Minibinder mutations against a Pseudomonas DUF1652 domain-containing protein

The surface this binder covers is mostly one helical face of the target, a DUF1652 domain-containing protein from Pseudomonas, together with a neighbouring stretch of strand and loop. All structures and binding effects here are computed, and none is measured.

Target sequence: MIFPAACARLQNHFAPLGFEGVLSSPTSMTARVYDPQSGENLVVITCIPCGTTLSEDDVMIIAHAIEIELEVLEFRAQRTTDSNAG

Starting binder, 68 residues: SRERLLRILELFAWFIEWRAESKSEEELEDYVYVFARRFGEGEERERLERIFLKILRFVLRELRRRRQ

Structure prediction before any mutation:
């Protein structure tokens, strides 16, 4: 699929959160997941390996990578809380 | 299944190779635990943690070798 179609798939995947993706080069993209109510970025990830055309597997790999980044932020916040409580 | 496990391992290796260029080993270890809890529970989670740590160390060793 072409890159705009892949971004539409990722927008659906992250709904109701906002998603914006742009090609920063022919071989990389920047992805932004944001809270549509506040406009605040939840995560911004640069230099994601990506072509101008993507397979369905490529889209799901990118979705997993972004979700992992969101989960790491939570994991680190929980670790800090546990350490302070501790 | 074995097919699902292989896909998870490939995803982790790809992810670490990509992120290792911009992140420290300590930062990358957090991804081990997050990946493991995302894809496994109980004993499977603990097994995934051990496997992902081995993959992480392998990728970091290979990146150090390439810089020589």
């Amino acid at each position: 699929m072409i890159f705009p179609a892949a971004c539409a798939r990722l927008q659906n995947h992250f709904a109701p959160l906002g998603f914006e993706g742009v090609l920063s080069s022919p071989t990389s993209m920047t992805a932004r997941v944001y809270d549509p109510q506040s406009g605040e970025n939840l995560v911004v990830i640069t230099c994601i390996p990506c072509g101008t055309t993507l397979s369905e597997d490529d889209v799901m790999i990118i979705a997993h990578a972004i979700e992992i980044e969101l989960e790491v932020l939570e994991f680190r916040a929980q670790r800090t809380t546990d350490s302070n409580a501790g | 299944s074995r097919e699902r496990l292989l896909r998870i391992l490939e995803l982790f290796a790809w992810f670490i190779e990509w992120r290792a260029e911009s992140k420290s080993e300590e930062e990358l270890e957090d991804y081990v635990y997050v990946f493991a809890r995302r894809f496994g529970e109980g004993e499977e989670r603990e097994r995934l943690e051990r496997i992902f740590l081995k993959i992480l160390r392998f990728v970091l060793r290979e990146l150090r070798r390439r810089r020589q």

On the target helix, nonpolar I61, A65, I68, V72 and F75 lie among H64 and the charged E67, E69, E71, R76 and R79. The binder's first helix covers the I61 end and reaches the strand and loop at target residues I45 to P49, while its second helix runs toward target R79. Each mutant is made from, and compared with, the reference, meaning the best design so far. Mutation positions always refer to the binder.

Mutant 1. With F to A at position 35 and R to M at position 38, the design is predicted to be a weaker binder than the reference. A35 no longer reaches target I68. M38 still lies against target E67 and I68, but cannot reproduce arginine's salt bridges to E67 and E71 or its hydrogen bond to H64. Binder R37 picks up target E71, apparently without making up the difference.

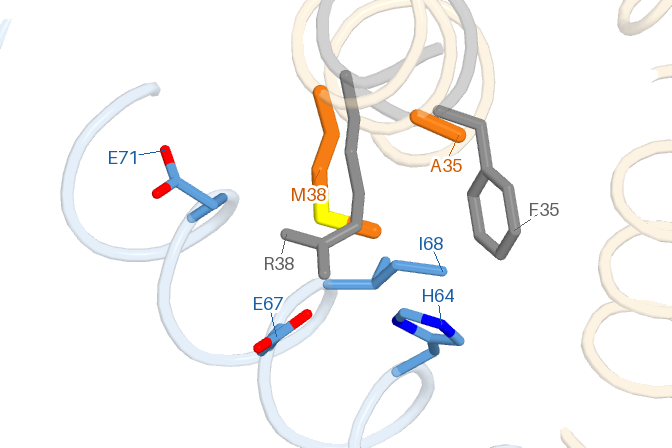
R to M at 38 and F to A at 35 near target H64, E67, I68 and E71, with old side chains gray, new ones orange and target residues blue. In every panel, a dashed line is a polar contact in that particular model; the text counts only contacts that most of the models share.

Mutant 2. The expected effect on affinity of E to V at position 17 with W to R at position 18 is strongly detrimental. E17 has no lasting target contact, whereas W18 rests on target I45, C47, I48, P49 and A65 and hydrogen bonds to the C47 backbone. The mutant has no reliable docking arrangement. Putting a charge into that largely nonpolar patch is the likelier cause.

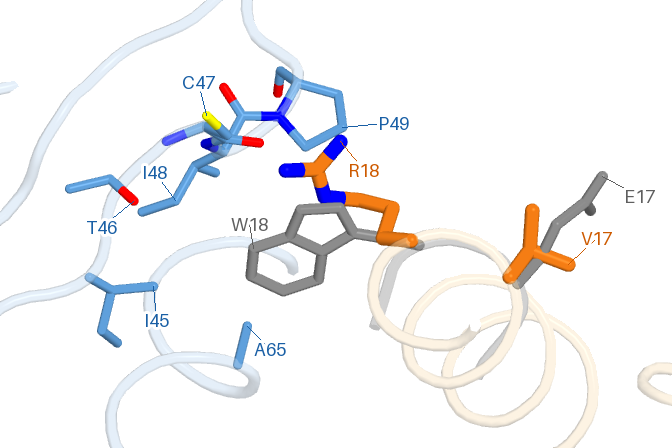
W to R at 18 and E to V at 17, overlaid on the earlier design's pose, with target I45 to P49 and A65.

Mutant 3. Changing V to M at position 34 and F to M at position 35 likely makes a looser binder. M35 keeps the contact with target I68, but M34 gives it up while retaining E71, V72 and F75. Nearby, binder D30 loses its bridge to target R79 and binder Y33 leaves target F75. The flexible methionines may seat the second helix differently.

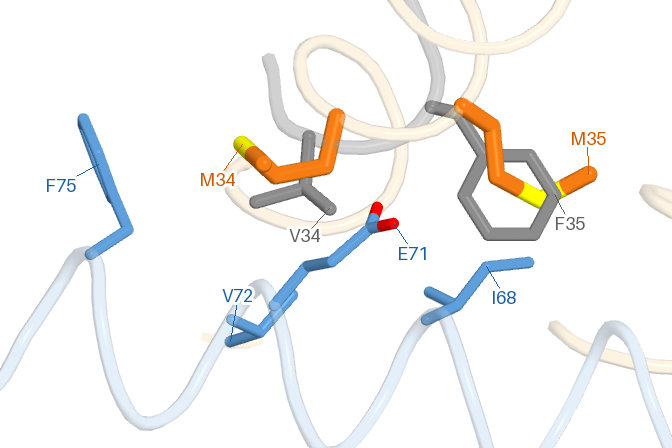
V to M at 34 and F to M at 35 beside target I68, E71, V72 and F75.

Mutant 4. Predicted binding with L to Y at position 11 and V to F at position 34 trails the reference by a wide margin. L11 touches target I61 and H64, and V34 sits among target I68, E71, V72 and F75. No trustworthy complex emerges for the mutant. A ring may be too bulky for the valine's site, though the tyrosine could also contribute.

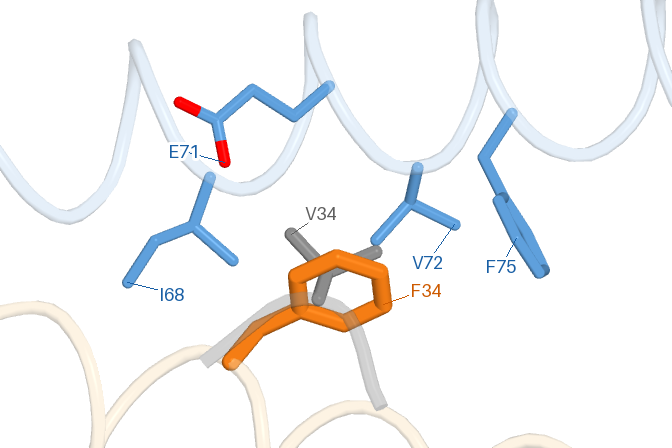
V to F at 34 with target I68, E71, V72 and F75.

Mutant 5. Modelled binding after V to S at position 34 and F to W at position 35 is sharply reduced. Both original residues cover target I68, and the mutant's placement is uncertain. Serine offers little nonpolar surface and tryptophan needs more room than phenylalanine, so either could spoil the fit.

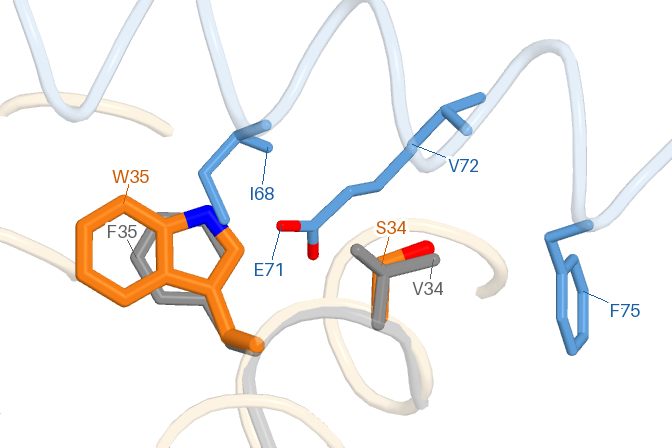
V to S at 34 and F to W at 35, superimposed on the earlier pose, with target I68, E71, V72 and F75.

Mutant 6. The variant with D to K at position 30 and V to R at position 34 is computed to be a much weaker binder. D30 normally pairs with target R76 and R79, so lysine would replace attraction with repulsion. Arginine at 34 would bring a long, charged side chain to a mostly hydrophobic spot. These are inferences, since the mutant cannot be docked with confidence.

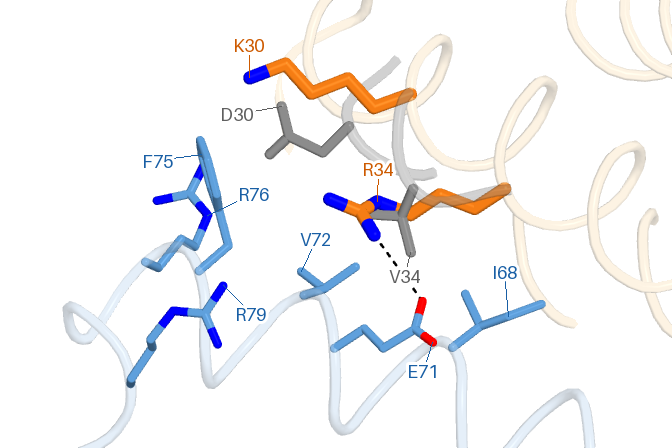
V to R at 34 and D to K at 30 with target I68, E71, V72, F75, R76 and R79.

Mutant 7. For F to I at position 35 with R to A at position 37, the predicted effect on affinity is very unfavorable. I35 still meets target I68, although binder V34 no longer does. R37 only grazes target E71, E74 and F75, and A37 makes no stable contact. Such small changes do not readily explain so large a drop.

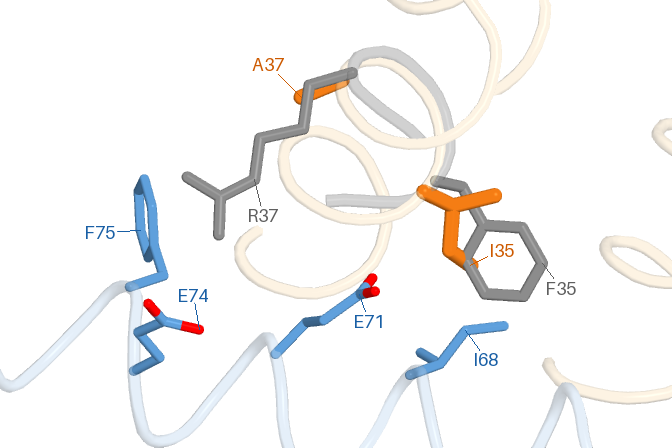
F to I at 35 and R to A at 37 near target I68, E71, E74 and F75.

Mutant 8. Changing F to H at position 15 and D to E at position 30 likely gives a tighter binder. H15 keeps phenylalanine's contacts with target A65 and I68 and adds a hydrogen bond to E69. E30 preserves the bridges to target R76 and R79, and binder F35, R38 and F39 now lean on target H64. A polar ring plausibly suits this border between nonpolar and acidic surface, but the two mutations are not tested separately. This becomes the reference.

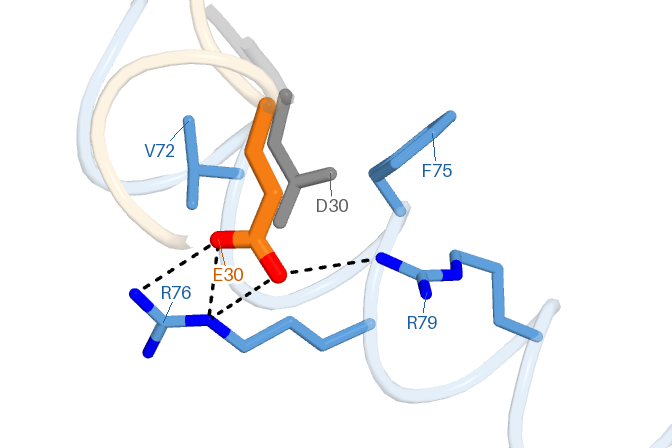
D to E at 30 with target V72, F75, R76 and R79.

Mutant 9. With E to W at position 27 and F to N at position 39, predicted binding falls far short of the reference. E27 only brushes target R76, and F39 rests against target H64. The mutant finds no convincing position on the target. Losing an acid near the arginine, adding bulk there or removing the ring at 39 could each matter.

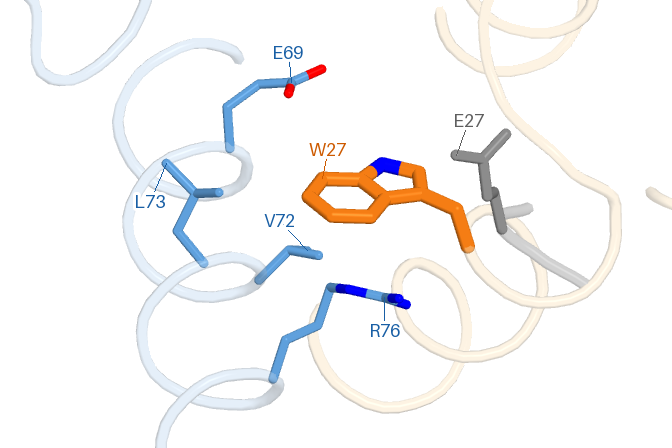
E to W at 27 with target E69, V72, L73 and R76.

Mutant 10. Computed binding after R to Q at position 19 and Y to M at position 31 is greatly reduced. Both original residues engage target E69, R19 through a salt bridge and Y31 through a hydrogen bond, and the tyrosine ring also covers target I68 and V72. The mutant's docking is unreliable, perhaps because the charge and the hydroxyl facing E69 disappear together.

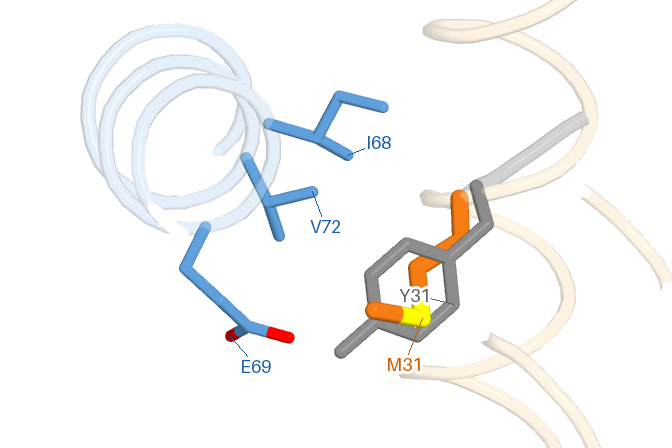
Y to M at 31 beside target I68, E69 and V72.

Mutant 11. Combining Y to K at position 33 with F to E at position 35 yields a far weaker predicted binder. Y33 lies against target F75, and F35 against target H64 and I68. No dependable complex is modelled, which is consistent with charged side chains being poor substitutes for rings on these surfaces.

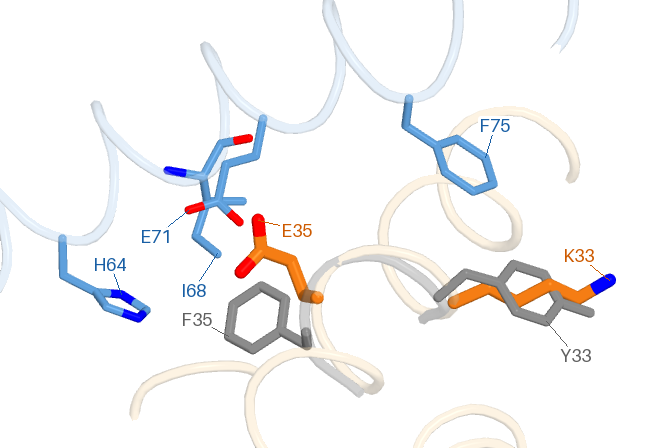
F to E at 35 and Y to K at 33, placed on the earlier design's pose, with target H64, I68, E71 and F75.

Mutant 12. The expected effect of L to F at position 11 with E to D at position 30 is beneficial to affinity. L11 has only a glancing contact with target I61 and H64 in the reference, whereas F11 settles onto H64, A65 and I68. D30 keeps both arginine bridges, while binder R7 loses its bridge to target D57. Fuller coverage by the ring is a plausible source of the gain, though it is not isolated. This is the new reference, carrying F11 and H15 with the original D30.

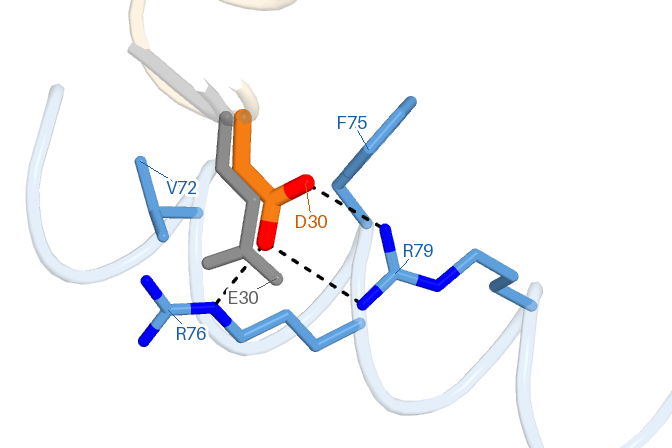
E to D at 30 with target V72, F75, R76 and R79.

Mutant 13. Changing L to A at position 6 and F to E at position 58 likely leaves the binder neither tighter nor looser. Neither position holds a target contact before or after, which fits the result, although binder W18 loses its hydrogen bond to the target C47 backbone. The reference stays as it is.

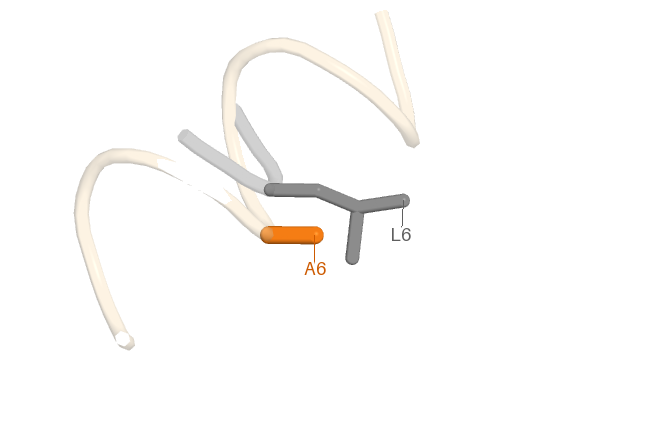
L to A at 6, with no target residue close enough to draw.

Mutant 14. Predicted binding with W to V at position 14 and D to Q at position 30 lags well behind the reference. W14 spans target P49, I61 and A65, and the short valine holds on to none of them. Q30 still touches target F75, but trades the salt bridges with R76 and R79 for a hydrogen bond to R76. Both losses probably count.

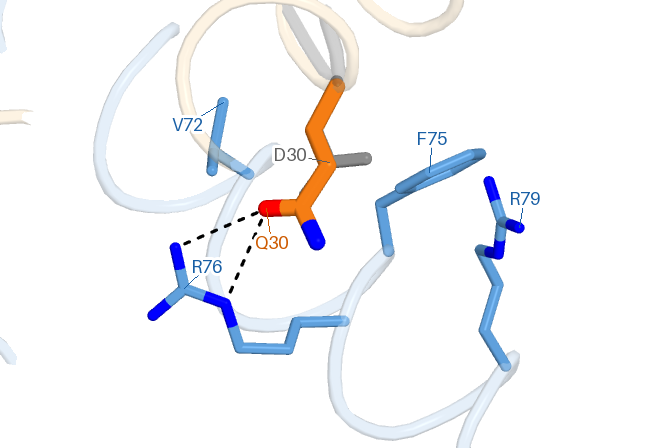
D to Q at 30 with target V72, F75, R76 and R79.

Mutant 15. After R to K at position 19 and R to M at position 38, binding is predicted to drop steeply. K19 maintains the salt bridge to target E69. M38 touches target I68 but forfeits the links to H64, E67 and E71, and binder R37 again takes over E71. Position 38 is the more obvious suspect, as it also changes in mutant 1, but lysine's smaller hydrogen-bonding group may play a part.

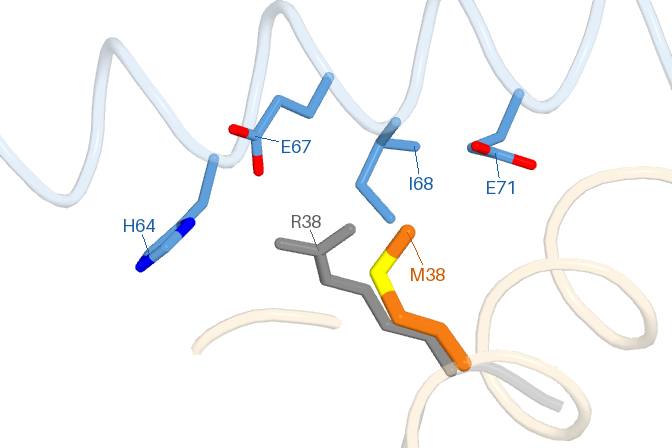
R to M at 38 near target H64, E67, I68 and E71.

Mutant 16. With R to H at position 19 and E to A at position 27, the design is modelled as a much weaker binder. H19 hydrogen bonds to target E69 in place of a salt bridge, and binder F11 slips off target I68. A27 retains the hydrogen bond to target R76, which uses the binder's backbone. Weaker charge complementarity at both sites may be responsible.

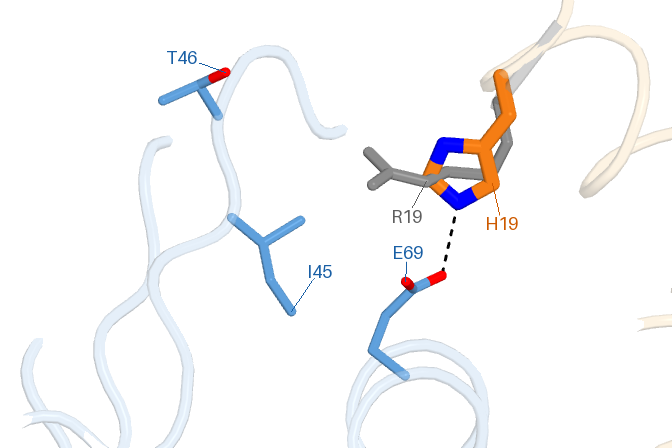
R to H at 19 with target I45, T46 and E69.

Mutant 17. The predicted effect on affinity of F to Y at position 39 with K to P at position 54 is favorable. Neither site has a persistent target contact in this reference or in the mutant, so the interface does not explain the gain. Position 54 is in the third helix, where proline would ordinarily be disruptive. Both mutations are carried into the reference.

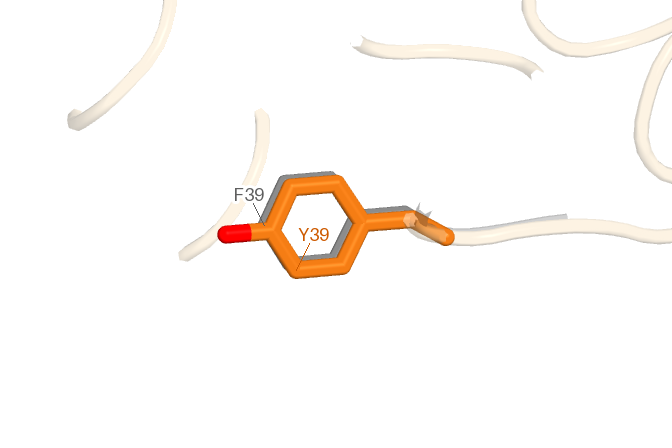
F to Y at 39, with no target residue near enough to show.

Mutant 18. Changing R to M at position 37 and R to L at position 38 likely makes a far looser binder. R38 bridges target E67 and E71 and lies on I68, while R37 skims target E71 and F75. The mutant has no credible docked position. Removing both arginines probably leaves the acidic pair without a partner, since R37 can no longer stand in.

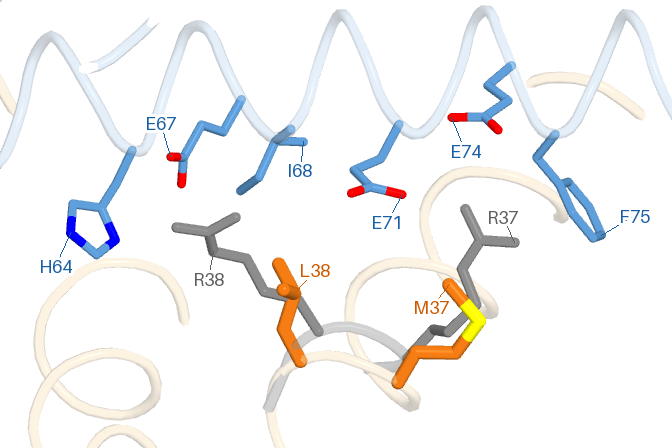
R to L at 38 and R to M at 37 with target H64, E67, I68, E71, E74 and F75.

The best design overall is mutant 17, with a confidently modelled interface and far better predicted binding than the start. It carries L to F at position 11, F to H at position 15, F to Y at position 39 and K to P at position 54.

Final sequence: SRERLLRILEFFAWHIEWRAESKSEEELEDYVYVFARRYGEGEERERLERIFLPILRFVLRELRRRRQ

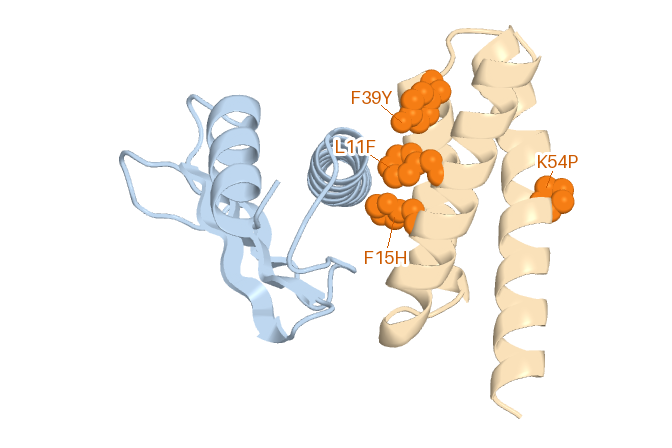
The final complex, with the target pale blue, the binder pale orange and side chains that differ from the start as orange spheres.

Because every mutant changes two residues, preferences at single positions remain inferences. The predictions favor a nonpolar centre on the binder: W14 and W18 against the patch around target P49, F11 and F35 over target I68, Y33 on target F75, and a compact V34 against target V72 and F75. Polar rings suit the border, where binder H15 and Y31 cover target I68 while hydrogen bonding to E69.

Around that centre, the predictions favor matched charges: arginine at 19 for target E69, arginine at 38 for target E67 and E71, and either D or E at 30 for target R76 and R79. They disfavor designs that neutralize or reverse those charges, put charged residues at 18, 33, 34 or 35, or shrink W14. Even uncharged replacements for V34 and F35 appear only in mutants with weaker predicted binding, so both are best left in place.